The target was a C-type lectin domain-containing protein from oysters (Ostreidae).

Target sequence: MKFLCACLLIGLLYKINSVHSNHIHVWRNNEKYNDKLFVDQFNFNEEPLHAISATSCGRLCTNLGISPAFSYRRKNCYCYASTPNSNSSYTNMRGAVYYTKEPVEKSIACAEKKYTYLSNTDICYKIYDDIFGLLNPGDGCQSDGAHLIMLDTAEKLQDFQFLQPGNYYLIGLEKISDKWEWTGDRSVVFNTSLWYPGEPNGLLVPELCGAVGHFLAGGIGIFDISCTYHKYICEI

Starting minibinder sequence: MEYFFEFPPPGYSSYIIILDTDTDDVEEAVKLALAYFTLVFGEEELPKLGRTFTLTYNDKTTVFDLRDFKDLSFDDLPDFLFDD

The two are predicted to dock like this:
């Protein structure tokens, strides 16, 4: 009897203690998506919820548990089932305000490893500008539990337009057996439209790795480079 | 206890924060929300919150000035946010 009661009390104490955690939800306005209703992402019964404010709309969408974004206009709350992007279909809805849910847990976990989180593309990255003593930058990423970054979509590439023009960084792109592959996930097909115009040029043998650079005249793009002694970007 | 923040006040607020926490101390709740924000976005993003914000708690909405919370410290955050 006493041992059974003690086990049950310990179990109850664990359940009670797990109820005390803080829960925070952050919604960020994206002005580029204001005045719009994203028609493919809004599938909640074809009718909006009623909310007296954008804050109340955020609460309603949070309570649904799966809404990554919402639009709000005149007491109409449009909880989206998926995140719109720049290519998403929309109708005009003047006066609508758009909010996207910030993944606070991911941002915190990213910051704990001293990495930076980009919520638009769900990237947790760190830039290494010091290459002294490194023959293989990928090994530097592995010591963090990371890998060289995969910039496998145009959206991911554009999220790095903040890079200073004239700088370039090694990424997780390698040429293996005449194919360009992402070292972080070789099942992802490399999109050749991501090459900066005129790349890869292959004239500086051996250039078997990829880099990202912000070109002064052409913007951000990917090009081929040697695999050693470069600044690099890691991703978790 | 749920705290609802709009930064800046209603209309086109840049951020909405919903905090569910055990405290019933409004000042502690504000400090906690700002500490989480700073941890996620960095101190350089704080100016985008504006000068004032609204806080709704127990169906009461109050306008606050962010300058009244000028001594923000990470030491006030729950230990699980900074554990090794």
């Amino acid at each position: 009897m006493k041992f059974l009661c003690a086990c049950l009390l310990i179990g109850l104490l664990y359940k009670i203690n797990s109820v005390h955690s803080n829960h925070i939800h952050v919604w960020r306005n994206n002005e580029k998506y204001n005045d719009k209703l994203f028609v493919d992402q809004f599938n909640f019964n074809e009718e909006p919820l009623h909310a007296i404010s954008a804050t109340s709309c955020g609460r309603l969408c949070t309570n649904l548990g799966i809404s990554p974004a919402f639009s709000y206009r005149r007491k109409n709350c449009y909880c989206y089932a998926s995140t719109p992007n720049s290519n998403s279909s929309y109708t005009n809805m003047r006066g609508a305000v758009y909010y996207t849910k910030e993944p606070v847990e991911k941002s915190i976990a990213c910051a704990e490893k001293k990495y930076t989180y980009l919520s638009n593309t769900d990237i947790c990255y760190k830039i290494y500008d010091d290459i002294f003593g490194l023959l293989n930058p990928g090994d530097g990423c592995q010591s963090d539990g990371a890998h060289l970054i995969m910039l496998d979509t145009a959206e991911k590439l554009q999220d790095f337009q903040f890079l200073q023009p004239g700088n370039y960084y090694l990424i997780g792109l390698e040429k293996i057996s005449d194919k360009w592959e992402w070292t972080g996930d070789r099942s992802v097909v490399f999109n050749t439209s991501l090459w900066y115009p005129g790349e890869p040029n292959g004239l500086l043998v051996p250039e078997l790795c990829g880099a990202v650079g912000h070109f002064l005249a052409g913007g951000i793009g990917i090009f081929d480079i040697s695999c050693t002694y470069h600044k690099y970007i890691c991703e978790i | 206890m749920e705290y609802f923040f709009e930064f800046p006040p209603p209309g086109y607020s840049s951020y909405i924060i919903i905090l569910d926490t055990d405290t019933d101390d409004v000042e502690e709740a504000v400090k906690l929300a700002l500490a989480y924000f700073t941890l996620v976005f960095g101190e350089e993003e704080l100016p985008k919150l504006g000068r004032t914000f609204t806080l709704t708690y127990n169906d009461k909405t109050t306008v606050f000035d962010l300058r009244d919370f000028k001594d923000l410290s990470f030491d006030d955050l729950p230990d699980f946010l900074f554990d090794d």

All structures and binding effects described here were predicted from computer models of the interface, and none was measured.

The first mutant carried D84N, which was predicted to make it bind the target about as well as the starting design. Neither Asp84 nor Asn84, at the binder's C-terminus, held a steady contact with the target, so removing the charge probably had little to act on. The pose shifted, trading a few contacts elsewhere. The starting design remained the baseline against which mutants were compared.

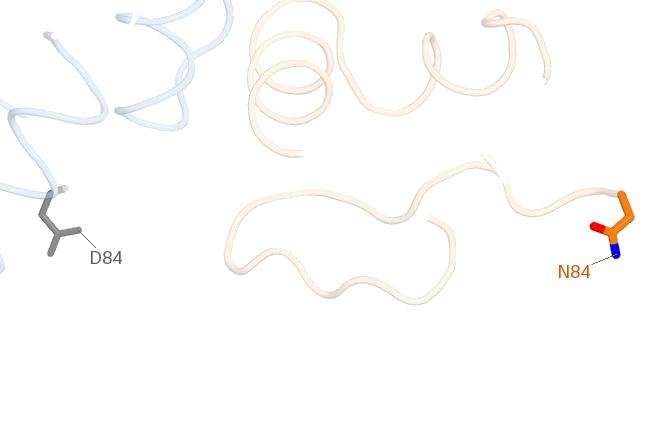
D84N is shown with the old binder laid onto the new pose, the old side chain in gray and the new in orange; target residues, blue in these close-ups, are too distant to appear here. The close-ups each come from a single predicted structure, whose polar contacts are dashed; the text counts only contacts that most of the models share.

Y36V yielded a binder expected to grip the target about as firmly as the baseline. Tyr36, on the binder's first helix, had rested against the target's Ile24 and Ile108, whereas the shorter valine reached only Ile24. As the pose moved, the binder's Ile17 left Ile24 and its Phe41 met the target's Arg28. A smaller hydrophobic side chain was apparently enough here, but the baseline was kept.

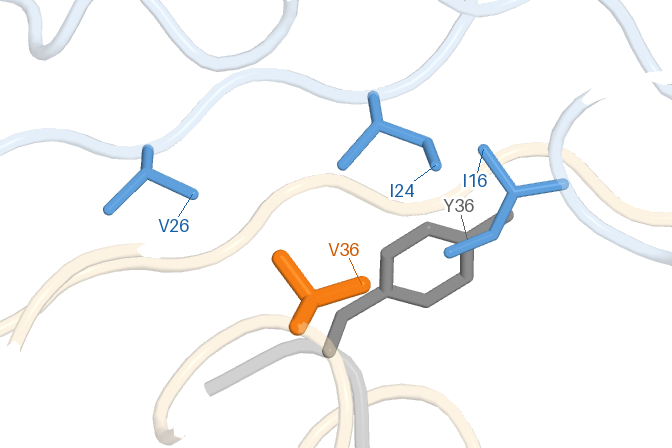
Y36V is shown near the target's Ile16, Ile24 and Val26, with the old binder laid onto the new pose.

Together, Y12D, I18F and L19Q appeared highly detrimental to predicted binding. In the baseline, the binder's second strand paired with a target strand through backbone hydrogen bonds: binder Ser14 to target Asn29, Ile16 to Trp27, Ile18 to His25 and Asp20 to His23. In the mutant, the pairing slipped by one residue, so that the binder's Tyr15, Ile17 and Gln19 bonded to Asn29, Trp27 and His25.

Neighboring side chains on a strand point in opposite directions, so such a slip changes what each one faces. The binder's Phe18 lay on the target's Ile24 and Val26, whereas Ile18 had lain on Arg59. In the preceding binder loop, Asp12 lost the tyrosine's contacts with the target's Asn34 and Val97. The slip plausibly explained the decline, though it could not be traced to one mutation. None was kept.

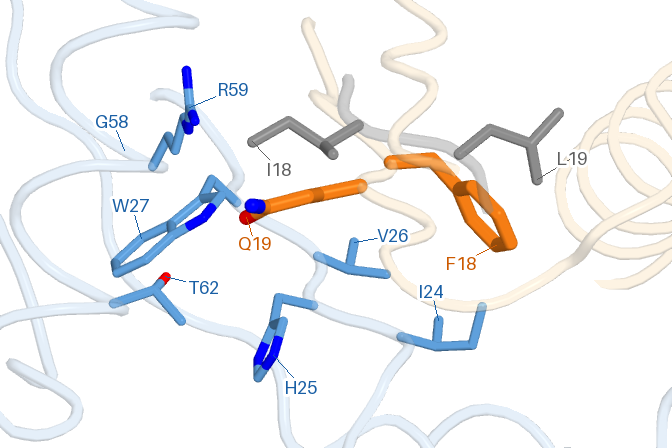
I18F and L19Q are shown with the target's Ile24, His25, Val26, Trp27 and Arg59.

Y15S sharply weakened predicted affinity for the target. Tyr15, on the binder's pairing strand, had lain against the target's Arg28, while serine merely grazed Trp27. The pose shifted and several other contacts changed, with the binder's Phe41 now meeting Arg28. An aromatic ring offers arginine a broad surface and the possibility of a cation–π interaction, and serine offers neither, which may account for the loss. The baseline retained Tyr15.

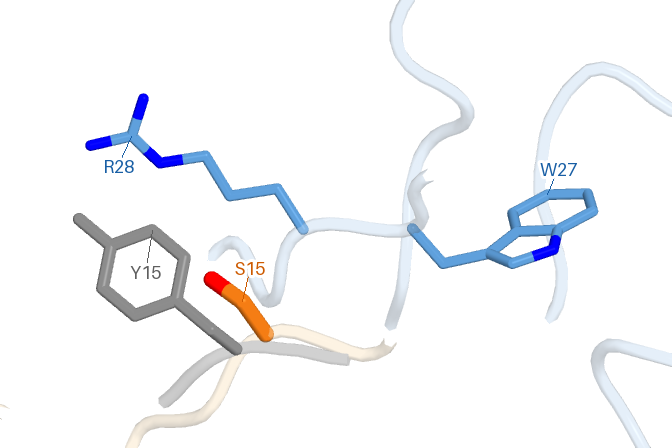
Y15S is shown beside the target's Trp27 and Arg28, with the old binder laid onto the new pose.

The combination of S13T, I16F and T21R was predicted to make the binder bind much worse. The mutant could not be placed on the target with confidence, so only the old contacts offered clues. The binder's Ser13 had formed a hydrogen bond involving backbone with the target's Tyr99, and its Thr21 had bonded to the target's Asn22. Binder Ile16 had nestled among the target's Trp27, Ala54, Thr55 and Tyr99. Phenylalanine may have been too bulky for that pocket, but the other mutations could also have been responsible. All were discarded.

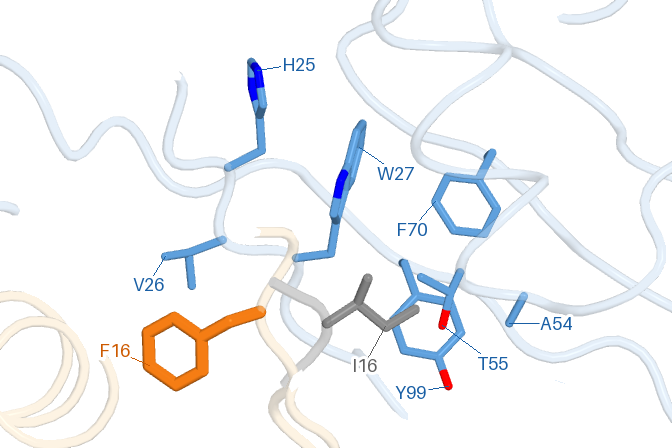
I16F is shown with the target's Trp27, Ala54, Thr55, Phe70 and Tyr99.

E2D, I16M and I17F yielded a binder expected to grip the target less firmly than the baseline. On the binder's first strand, Asp2 preserved the salt bridge to the target's Arg59 but lacked the longer glutamate's packing against it. The binder's Met16 kept its backbone bond to the target's Trp27, but its side chain left that residue and reached Phe70. Binder Phe17 touched the target's Ile24 and Val26, as isoleucine had. Isoleucine favors strand geometry, so replacing it twice may have had a cost, although no mutation was isolated. The baseline stood.

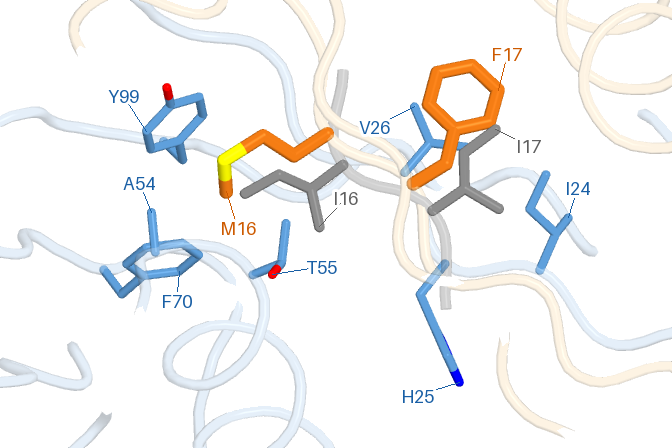
I16M and I17F are shown with the target's Ile24, Val26, Ala54, Thr55, Phe70 and Tyr99.

In the models, I17T, L32P and L39K together appeared very damaging to binding. No reliable arrangement of the complex emerged. The binder's Ile17 had covered the target's Ile24 and Val26, and its Leu39 had touched the target's Ile108, so both substitutions put polar groups where hydrophobic contacts had been. Binder Leu32 had no stable contact, but it lay in the first helix, which proline could disrupt. Any of these could have contributed, and none was carried forward.

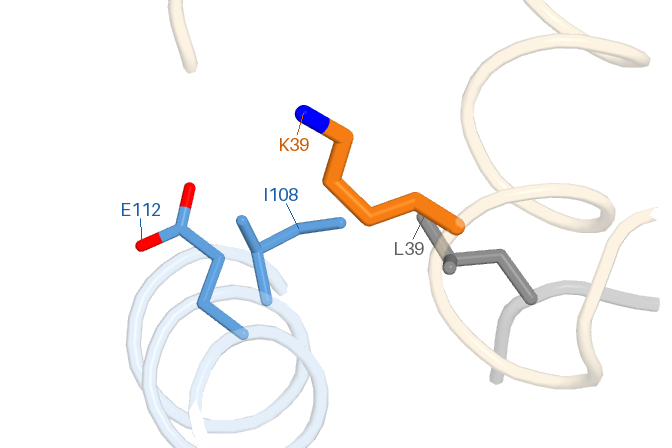
L39K is shown with the target's Ile108 and Glu112.

L19T greatly reduced computed affinity. Leu19, on the binder's pairing strand, had only brushed the target's His23 and Ile24, and threonine actually settled against Ile24. However, the pose shifted, and the binder lost both Thr21's hydrogen bond to the target's Asn22 and Val40's contact with the target's Ser107. These changes did not readily explain so large a drop. Leucine may have supported the binder's own fold, and it stayed in the baseline.

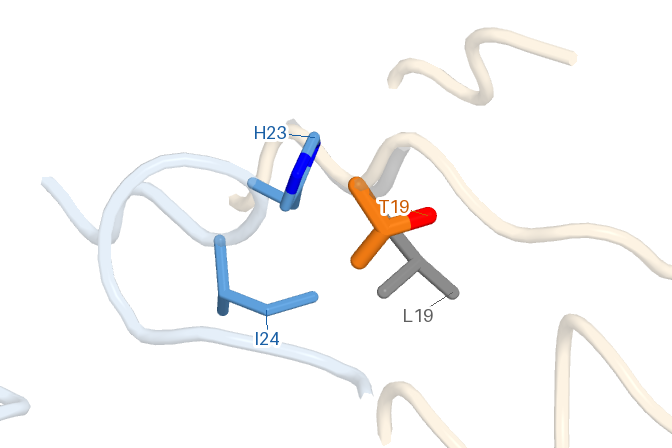
L19T is shown beside the target's His23 and Ile24, with the old binder laid onto the new pose.

With D22E, the binder was predicted to bind essentially no differently. Asp22, in the loop after the binder's pairing strand, had made only glancing contact with the target's His20 and Asn22. Glutamate kept the charge and reached far enough to rest on His20. That contact with a target loop apparently added little, and the mutation was not adopted.

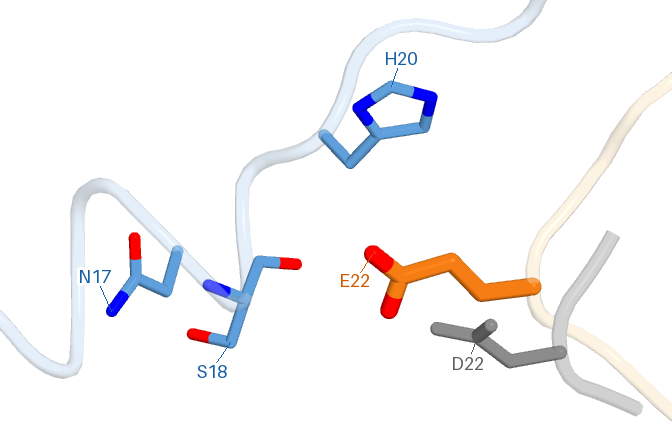
D22E is shown near the target's Asn17, Ser18 and His20.

S13Q, I16R and D22E produced a binder whose modelled grip was far weaker than the baseline's. Its position on the target was uncertain. Because D22E had been neutral alone, suspicion fell on the other mutations. Arginine at binder position 16 would bring a long, charged side chain into the largely hydrophobic pocket by the target's Trp27 and Tyr99. Yet this mutant also replaced the binder's Ser13, as the I16F mutant had, so the two positions could not be disentangled. The baseline was unchanged.

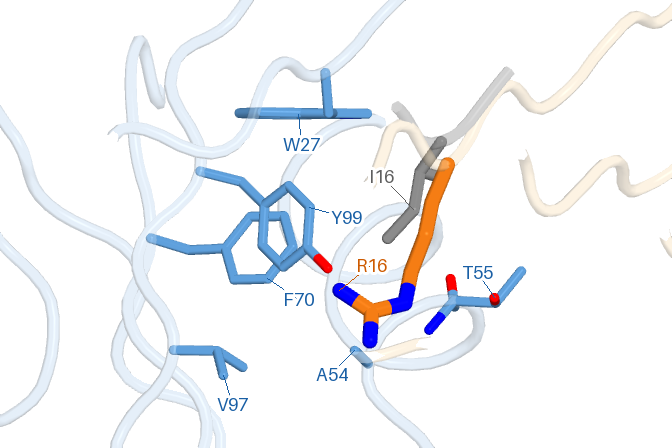
I16R is shown among the target's Trp27, Ala54, Thr55, Phe70, Val97 and Tyr99, with the mutant laid onto the earlier design's pose.

E6K, Y15M and I18L jointly appeared to impair predicted binding severely. The binder's Glu6 had rested on the target's Thr55, whereas Lys6 only skimmed Tyr99. Binder Met15 touched the target's Val26 in place of Arg28. Binder Leu18 kept the backbone bond to the target's His25, but its side chain left Arg59 for His25 and Trp27. Losing the Arg28 contact echoed Y15S, though the lost contacts with the target's helix could have mattered too. The mutant was set aside.

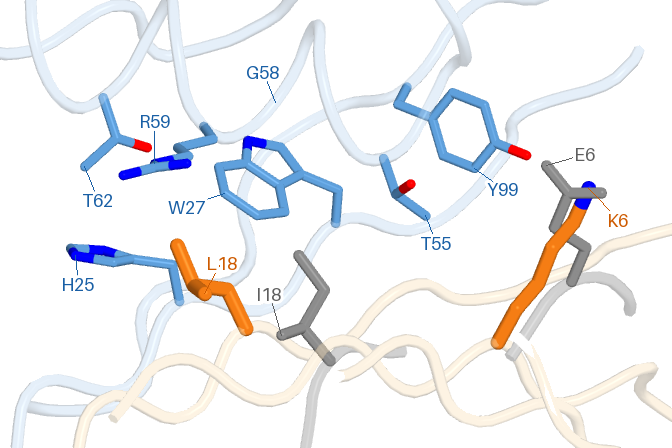
I18L and E6K are shown with the target's His25, Trp27, Thr55, Arg59 and Tyr99.

Y15L lowered predicted affinity, though less drastically than Y15S. The binder's Leu15 still touched the target's Arg28 and also reached Val26. The pose shifted, with the binder's Phe41 leaving the target's Val26 and Glu102 for Arg28, and its Tyr36 leaving Ile108 for Val26 and Val104. Hydrophobic bulk seemed to replace only part of what tyrosine supplied, so Tyr15 was kept.

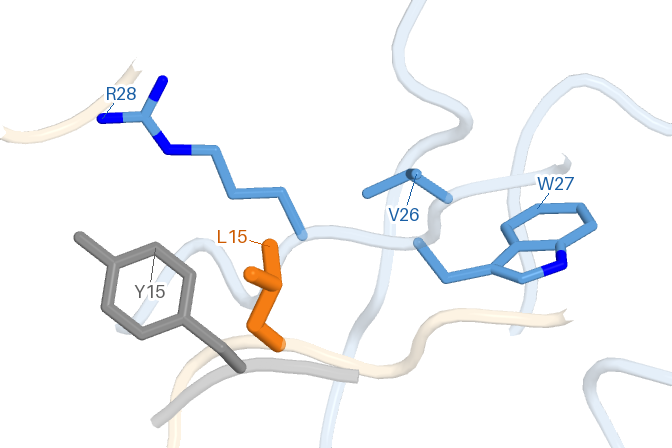
Y15L is shown with the target's Val26, Trp27 and Arg28, with the old binder laid onto the new pose.

F4L was predicted to make the binder bind the target better. On the binder's first strand, Leu4 lay against the same target helix residues as phenylalanine had, Thr55 and Arg59. Elsewhere, the binder's Tyr36 gained contact with the target's Asn22, while its Glu6 stopped packing against Thr55 and its Tyr12 left Val97. The smaller, more flexible leucine may have fitted the helix surface more comfortably, but the contacts did not establish why. This mutant became the baseline.

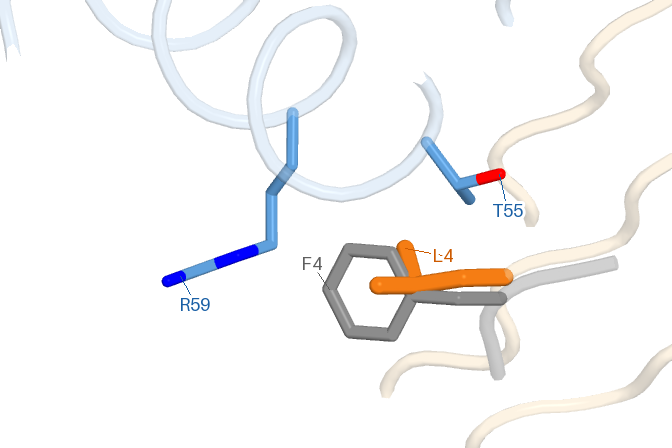
F4L is shown against the target's Thr55 and Arg59.

Adding Y15E yielded a binder expected to hold the target less firmly than the new baseline. The binder's Glu15 stayed against the target's Arg28 and gained a hydrogen bond to the backbone of Asn29, but no salt bridge appeared despite the opposite charges. Other contacts were exchanged, including the loss of binder Tyr36 on target Asn22 and binder Leu39 on target Ala111. As with serine and leucine, the result suggested that tyrosine's ring suited this site better. Y15E was dropped.

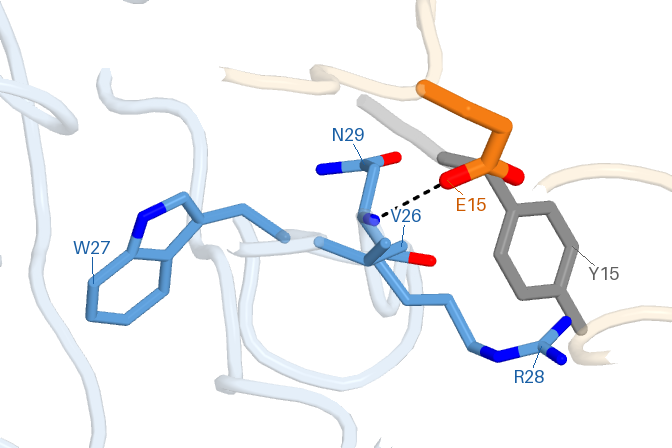
Y15E is shown with the target's Val26, Trp27, Arg28 and Asn29.

Y12G appeared inconsequential for predicted binding. In this baseline, the binder's Tyr12 rested on the target's Glu31, and glycine made no lasting contact. The tyrosine's partners had already varied between designs, suggesting a loosely held loop side chain that contributed little. The baseline kept Tyr12.

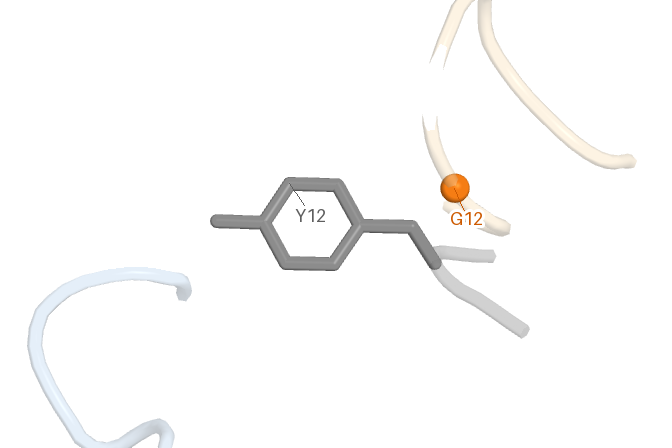
Y12G is shown with the old binder laid onto the new pose and no target residue near enough to be drawn.

Combining E6F, V40I and E44R improved computed affinity for the target. The binder's Phe6 gave up glutamate's hydrogen bond to the target's Thr55 and only lightly touched Thr55 and Tyr99. On the binder's first helix, Ile40 kept valine's contact with the target's Val104 but lost Ser107. Position 44, on the binder's second helix, had no steady contact before or after. The binder's Tyr36 gained a hydrogen bond to the target's Asn22. These contacts did not clearly explain the gain, and no single mutation could be credited. All three were carried forward.

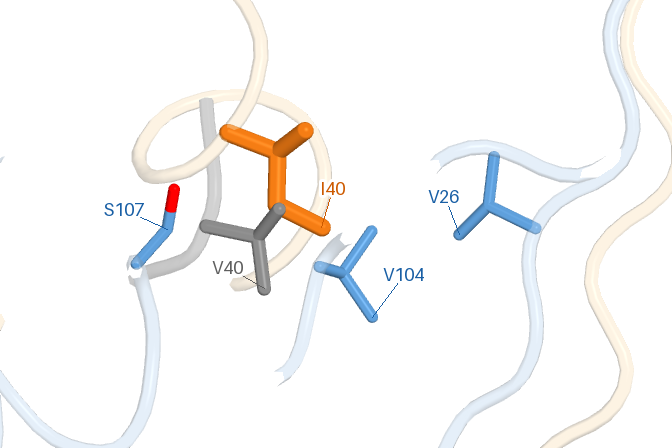
V40I is shown near the target's Val26, Val104 and Ser107.

The best design overall therefore carried F4L, E6F, V40I and E44R. It was predicted to bind better than the starting design, with a confidently modelled interface.

Final minibinder sequence: MEYLFFFPPPGYSSYIIILDTDTDDVEEAVKLALAYFTLIFGERELPKLGRTFTLTYNDKTTVFDLRDFKDLSFDDLPDFLFDD

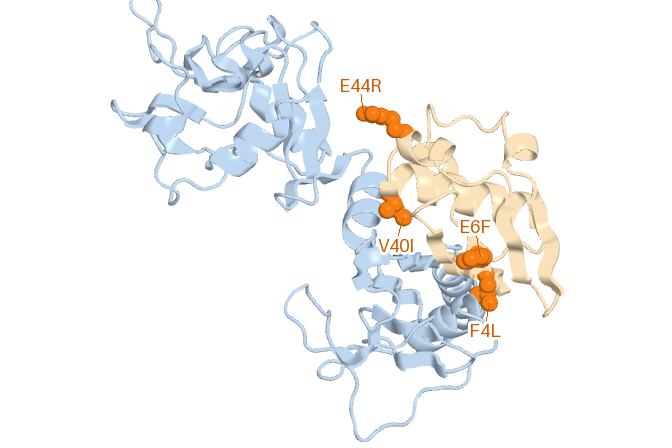
The whole final complex is shown with the target in pale blue, the binder in pale orange and the side chains that differ from the start as orange spheres.

Overall, the predictions favored a binder that paired its strand with the target's His23 to Asn29, in the original register, through binder positions 14, 16, 18 and 20. Along that strand, they favored tyrosine at 15 against the target's Arg28, and leucine at 19 despite its slight contact. The best design also kept isoleucine at 16 in the pocket by the target's Trp27 and Tyr99, at 17 over Ile24 and Val26, and at 18 against Arg59, although these positions were only changed in combinations.

Against the target's Thr55 and Arg59, the models preferred leucine to phenylalanine at binder position 4, with binder Glu2 supplying a salt bridge to Arg59. Largely hydrophobic side chains at binder positions 36, 39, 40 and 41 covered a patch including the target's Ile24, Val26, Val104, Ile108 and Ala111. Binder positions 12, 22, 36 and 84 tolerated the single changes tried. The predictions argued against serine, leucine or glutamate at binder position 15 and threonine at 19. Less certainly, they also disfavored bulky or charged residues at 16, polar residues at 17 and 39, and proline within the binder's first helix.